Student: A tyrosine on one of the target's strands meets four residues of a single binder helix. What surrounds it?

The target is a DUF3124 domain-containing protein from Fodinibius: MDKIFGIDKIKSISLVLGFAVFFLSCGETDKPDMSRAQTDSVFIDSLKQFISYSSDALLGGTVYVPVYSHIYQRNRSRTFNLTATLSIRNTDLNSSLTISKVYYYDSDGNLIHKYLEEPRIINPLSSTSFVVEEKDLRGGVGANFLIIWEAKKDVNKPIFEAVMISTAQNQGISFVSVGRAIHSLNRSE

The starting design is a 92-residue minibinder: GPEKEKEIDELLVKIVSKIREMLRREREKGNPDVQEYQAQFLQILFKFIDKIQNGELSEDESIDKAKRLIDILDNVDDPEEAIKKMREIVDE

Tutor: That is target Tyr64. The binder's second helix runs across it and along target Arg180, Ile182 and Ile51, while the first helix meets target Ile44 and the loop around Asp108. These structures and the binding effects we discuss, however believable, are computed rather than measured.

Student: How does the binder mutation D50L alter recognition of the target?

Tutor: Predicted recognition worsens greatly. Binder Asp50, in helix 2, only grazes target Ile51 and His183, yet with leucine there is no reliable binding pose. This spot may prefer a polar side chain, though such light contacts hardly explain so large a loss.

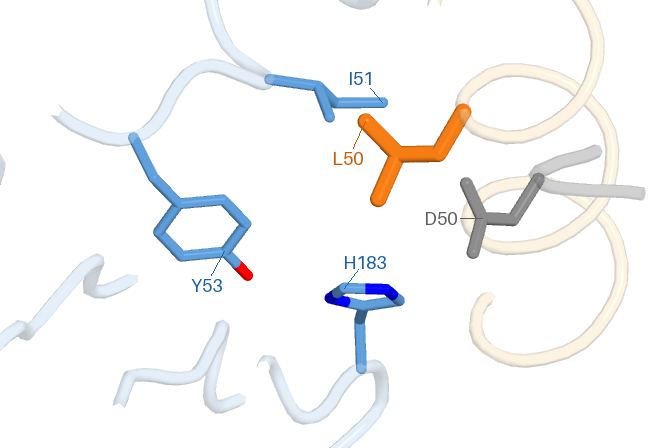
D50L near target Ile51, Tyr53 and His183, with the old side chain gray, the new one orange and target residues blue. Each close-up shows one of several predicted models, with close polar atoms joined by dashes; the description keeps to bonds found in a majority of the models.

Student: What does F46Y do to the strength of the complex?

Tutor: It is predicted to weaken it sharply. Binder Phe46, in helix 2, nestles against target Phe50, Ile51, Ile182 and His183. Tyrosine adds only a hydroxyl, but the binder can no longer be placed confidently, perhaps because burying a polar group in this largely oily patch is costly.

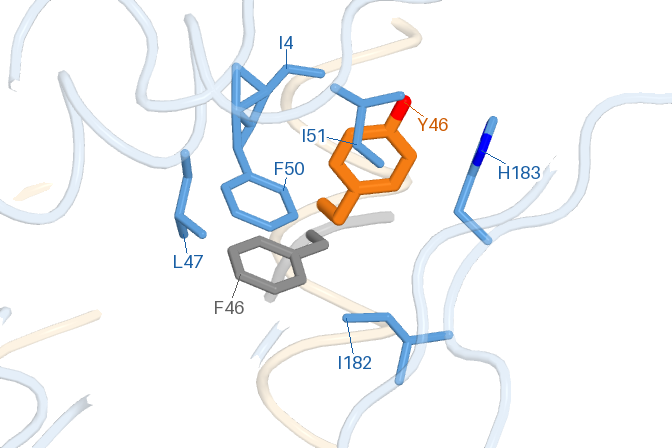
F46Y beside target Phe50, Ile51, Ile182 and His183.

Student: Should the variant with L12M, R20V, Q35N and I49Q bind worse than the running best?

Tutor: Yes, far worse in the prediction. Binder Leu12 and Ile49 originally cover hydrophobic side chains on a target helix, while Arg20 and Gln35 hydrogen-bond to the target backbone. No convincing pose remains. Valine cannot make arginine's bond and asparagine may fall short, but the four effects cannot be separated.

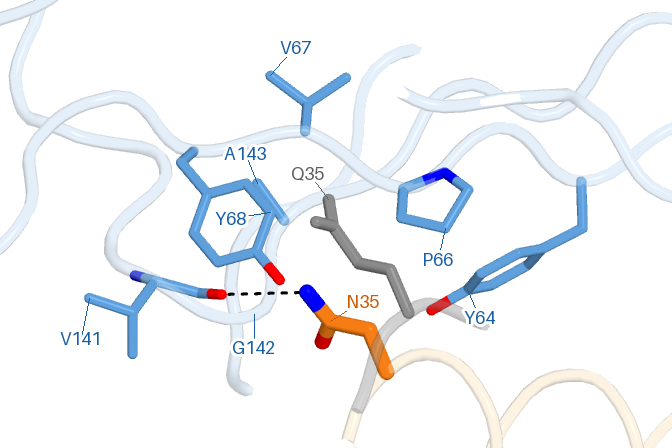
Q35N among target Tyr64, Pro66, Val67 and Ala143.

Student: How does recognition change with R27I, Q38D, Q40L and D50S?

Tutor: It is computed to be much poorer, with a different pose. Binder position 27 exchanges a salt bridge to target Asp108 for contact with Leu24, and position 38 leaves target Tyr64 and Asn144 for the stretch from Val21 to Phe23. Binder Leu40 loses target Arg180, although Ser50 hydrogen-bonds to target His183. No single mutation can be blamed.

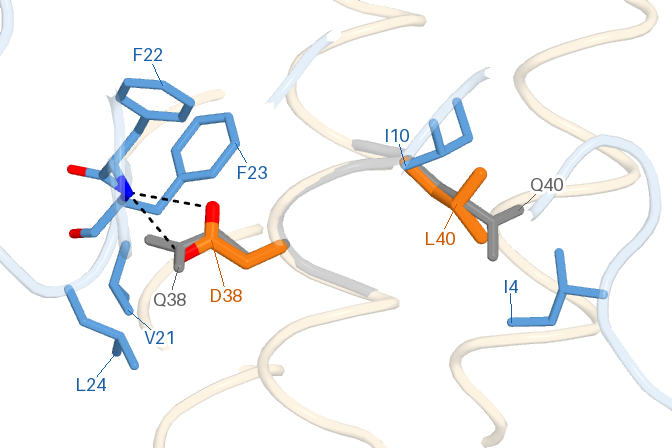
Q38D and Q40L with target Val21 through Leu24, the old binder laid onto the new pose.

Student: What does Q40D do to the complex's strength?

Tutor: It strengthens the modelled complex greatly. Binder Gln40, in helix 2, simply rests against target Arg180, whereas aspartate forms a salt bridge with it. Matching that positive charge probably drives the gain. Binder Ala39 also picks up contact with the same arginine, and binder Arg20 adds a hydrogen bond to the backbone of target Gly109. This variant replaces the starting design as the running best.

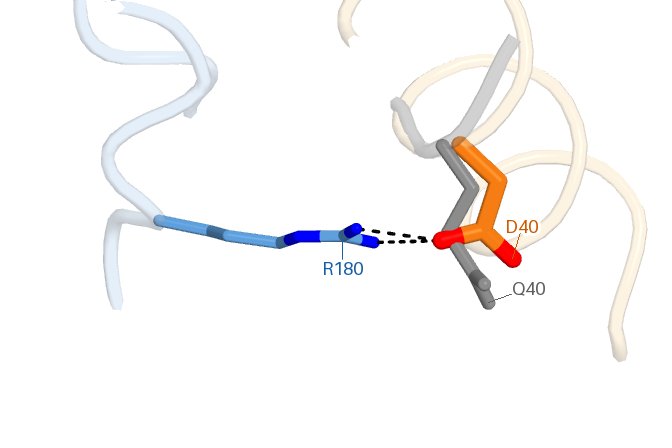
Q40D beside target Arg180.

Student: Would adding L42E, Q43D, I49L and Q53E make it bind worse?

Tutor: Yes, predicted binding is far worse, with no dependable pose. Binder Leu42 had lain against target Tyr64 and Ile182, Gln43 against target Ile182 and Arg180, and Ile49 and Gln53 along the target helix bearing Lys48. Putting two acids beside a hydrophobic isoleucine is a plausible cause, though this trial does not isolate it.

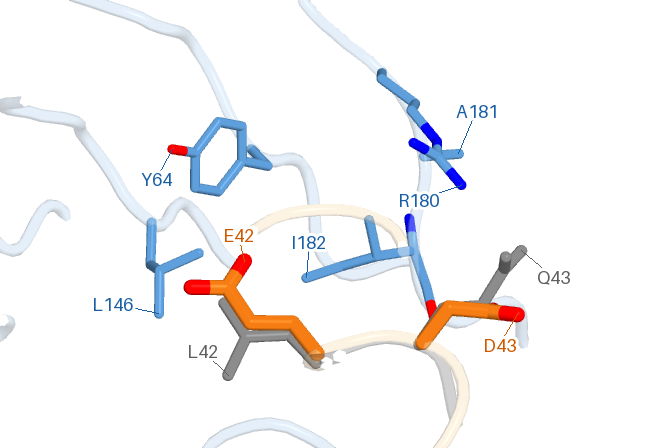
L42E and Q43D laid onto the earlier pose, near target Tyr64, Arg180 and Ile182.

Student: How do E10A, Q38N, Q53E and E88A affect recognition?

Tutor: Predicted recognition improves. Binder Ala10, in helix 1, removes a negative charge near the target's own Asp40, and binder Glu53 adds a salt bridge to target Lys48. Binder Asn38 keeps the hydrogen bond to target Tyr64 but loses the one to Asn144, while position 88 has no lasting contact either way. Better charge matching may explain the gain, and all four mutations join Q40D in the running best.

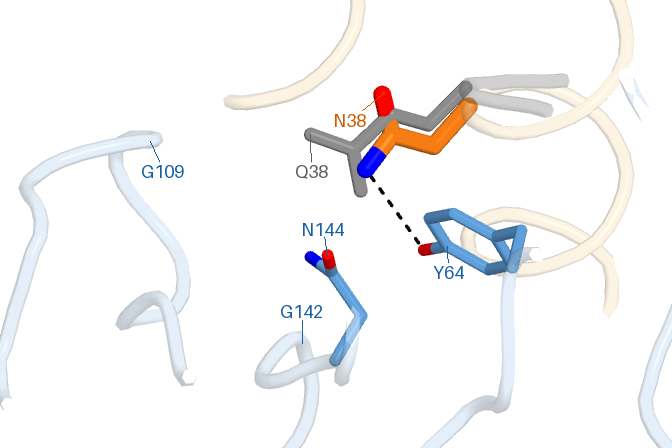
Q38N near target Tyr64 and Asn144.

Student: Does Q35K change the strength of the complex?

Tutor: It is expected to weaken it severely. Binder Gln35, in helix 2, hydrogen-bonds to target Tyr64 and the backbone of Val67, Val141 and Ala143. Lysine retains only contact with target Pro66. The site seems to suit an amide, which both donates and accepts hydrogen bonds, whereas lysine's tip only donates.

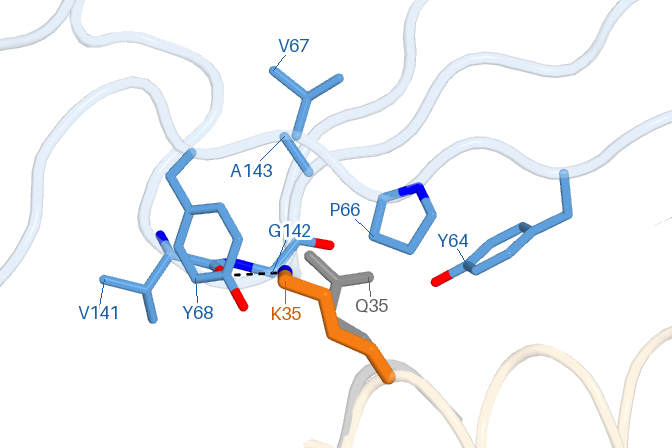
Q35K among target Tyr64, Pro66, Val67, Val141 and Ala143.

Student: Should the A39Y variant bind less well than the running best?

Tutor: Yes, much less well, by prediction. Like alanine, tyrosine at this helix 2 position touches target Tyr64 and Arg180, but the binder shifts, and its Gln35 loses the backbone bonds to target Val67 and Val141. The ring is probably too bulky to let the helix sit as before.

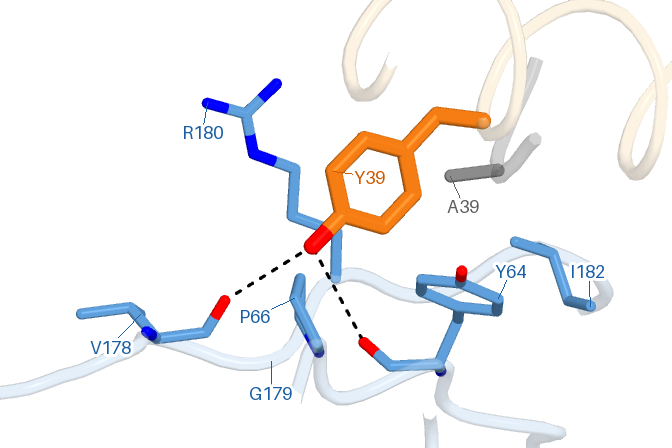
A39Y near target Tyr64, Pro66 and Arg180.

Student: What happens to recognition with R27W, N38D, I49Y and D50E?

Tutor: It is essentially unchanged in the prediction. Binder Trp27, in helix 1, gives up arginine's bonds to target Ser107 and Asp108 and leans on Val141 instead. Binder Asp38, Tyr49 and Glu50 keep their predecessors' partners, including hydrogen bonds to target Tyr64 and His183. Gains and losses may cancel, and none of these mutations is kept.

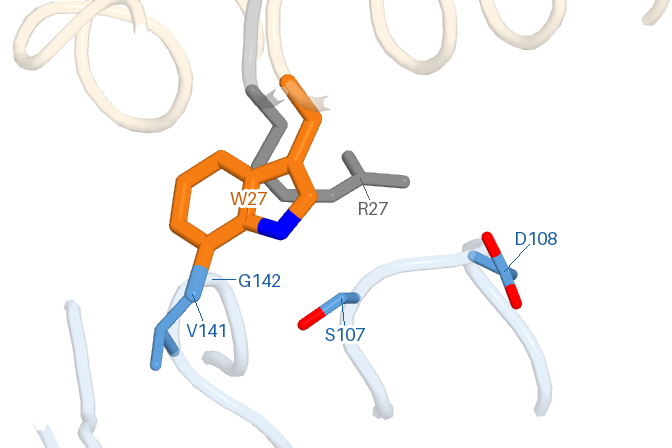
R27W beside target Ser107, Asp108 and Val141.

Student: What do R27W, E36K, L42M and F46I do to the complex's strength?

Tutor: Computed strength falls steeply, and no trustworthy pose emerges. Binder Arg27 and Glu36 had formed salt bridges with target Asp108 and Arg180, while binder Leu42 and Phe46 shared target Ile182. Lysine may repel the target arginine, and branched isoleucine may fit poorly, but neither is tested alone.

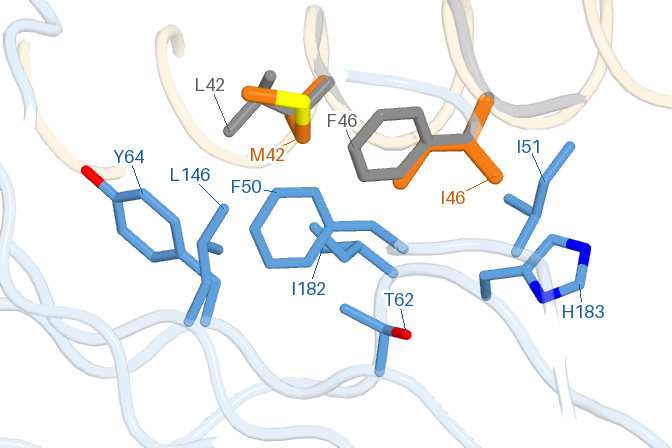
F46I and L42M laid onto the earlier pose, near target Phe50, Tyr64 and Ile182.

Student: Would the D50H variant bind worse than the running best?

Tutor: No, it is predicted to bind about equally well, so binder Asp50 stays. Histidine loses aspartate's contact with target Ile51 but preserves its hydrogen bond to His183. Taken with the leucine and glutamate variants, this suggests that hydrogen bonding matters more here than negative charge.

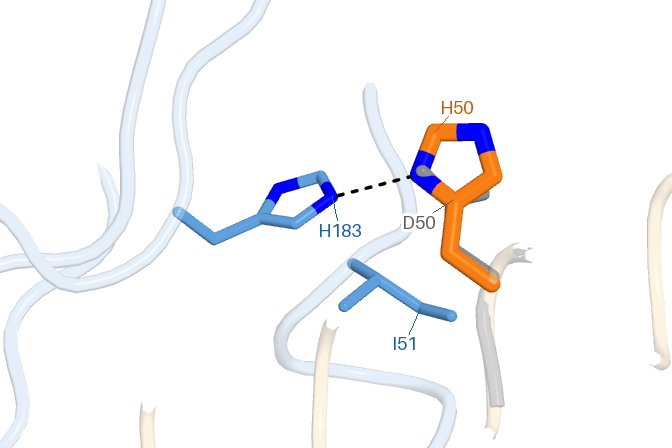
D50H beside target Ile51 and His183.

Student: How does I49R alter recognition?

Tutor: Modelled recognition becomes far worse. Binder Ile49, in helix 2, sits against target Leu47, Lys48 and Ile51, which arginine merely brushes. The pose shifts, and binder Asp9 and Leu12 lose target Ile44. A positive charge probably fits badly beside a lysine and two hydrophobic residues.

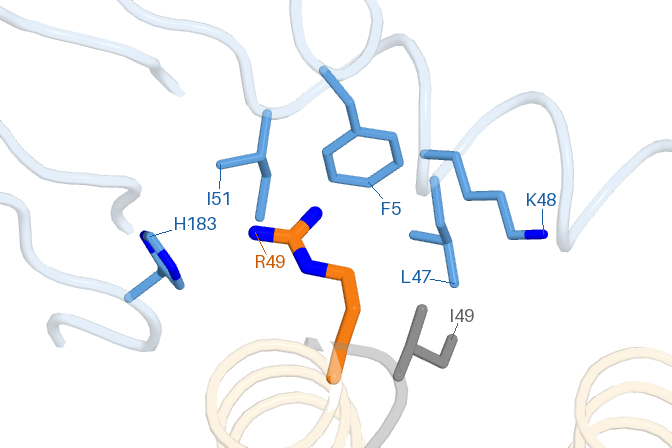
I49R near target Leu47, Lys48 and Ile51.

Student: How strong is the complex with V13E, Q35V, Q43F and D50V?

Tutor: Far weaker, according to the prediction, with no credible pose. Binder Val13 had touched target Asp40 and Ile44, an unpromising setting for an acid. The other mutations remove side chains that hydrogen-bond to target Tyr64, Arg180 and His183, and to its backbone. Any of these could contribute.

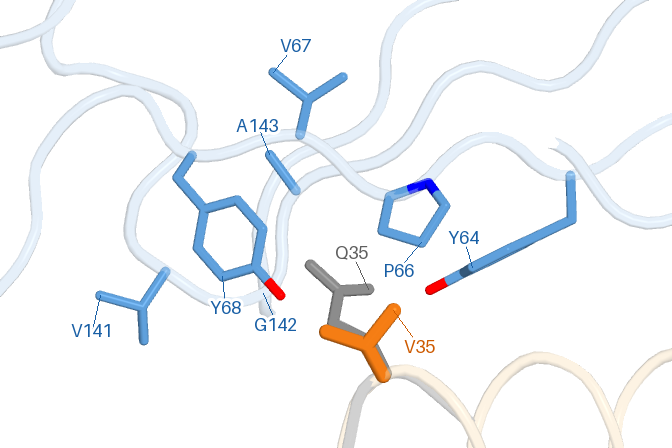
Q35V laid onto the earlier pose, among target Tyr64, Val67, Val141 and Ala143.

Student: Should we expect poorer binding from L12H, R20Y, L45I and I49V?

Tutor: Yes, predicted binding is far poorer. Binder His12 still meets target Ile44, but Tyr20 only rests on target Asp108 and Gly109, where arginine bonded to the backbone. Binder Ile45 loses a faint contact with target Leu47, and the smaller Val49 just skims target Lys48. Lost hydrogen bonds and looser packing may both count.

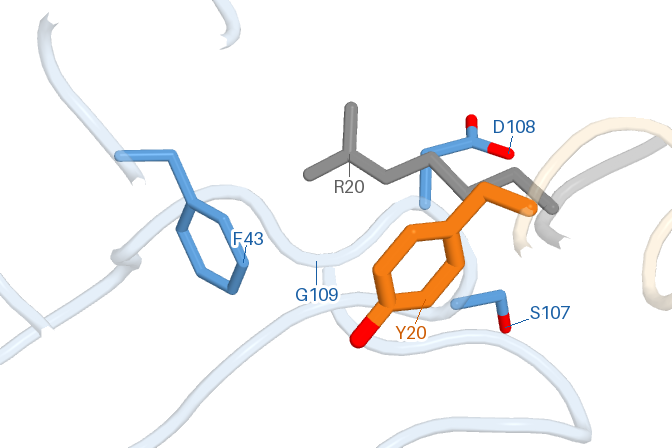
R20Y near target Phe43, Asp108 and Gly109.

Student: How do L42W, F46L, L69M and K85R change recognition?

Tutor: Recognition is predicted to improve, and all four are kept. Binder Leu42 reached target Tyr64 and Ile182; tryptophan also reaches target Leu47, Phe50, Tyr105 and Leu146. One helical turn away, binder Leu46 retains target Phe50, Ile51 and Ile182 but loses His183. Binder positions 69 and 85 make no persistent target contact before or after. Fuller hydrophobic packing by the large ring is a likely explanation, though its share is not isolated.

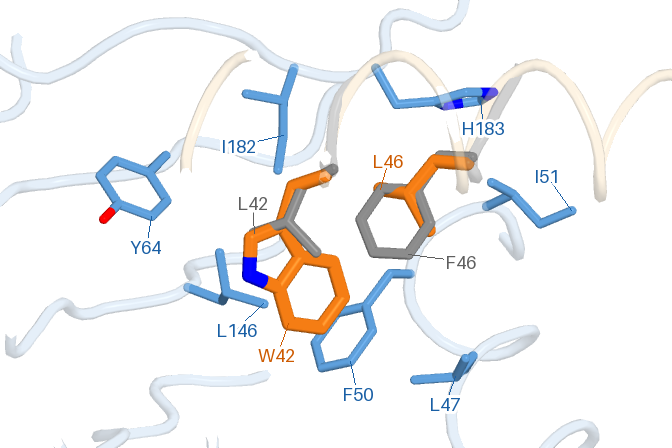
F46L and L42W among target Leu47, Phe50, Tyr64, Leu146 and Ile182.

Student: Which design is best overall?

Tutor: The one combining E10A, Q38N, Q40D, L42W, F46L, Q53E, L69M, K85R and E88A. It has a confidently modelled interface and is predicted to bind far better than the start.

Its sequence is: GPEKEKEIDALLVKIVSKIREMLRREREKGNPDVQEYNADFWQILLKFIDKIENGELSEDESIDKAKRMIDILDNVDDPEEAIKRMRAIVDE

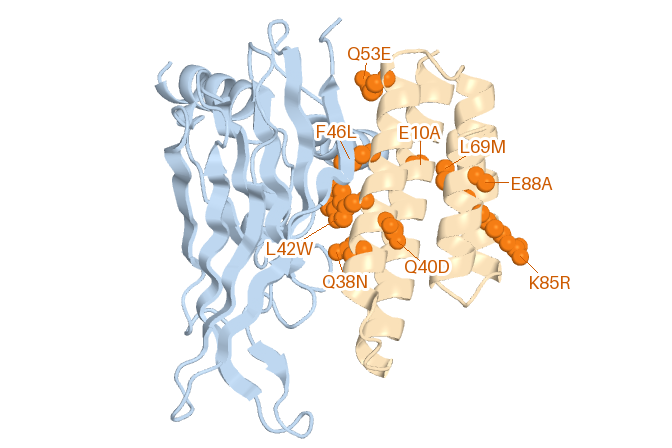
The final complex, with the target pale blue, the binder pale orange and side chains that differ from the start as orange spheres.

Student: So what does this target want from a binder?

Tutor: The predictions favor a helix with hydrophobic side chains at binder positions 42, 46 and 49, in particular tryptophan at 42 paired with leucine at 46, covering target Leu47, Phe50, Ile51, Tyr64 and Ile182. They favor glutamine at 35 and arginine at 20 for bonding to the target backbone, a small residue at 39, and a hydrogen-bonding one at 50. An acid at binder position 40, facing target Arg180, has the clearest support; an acid at 53 and a neutral residue at 10 are supported only as part of a group. They argue against lysine at 35, bulk at 39, a hydroxyl at 46, arginine at 49 and leucine at 50.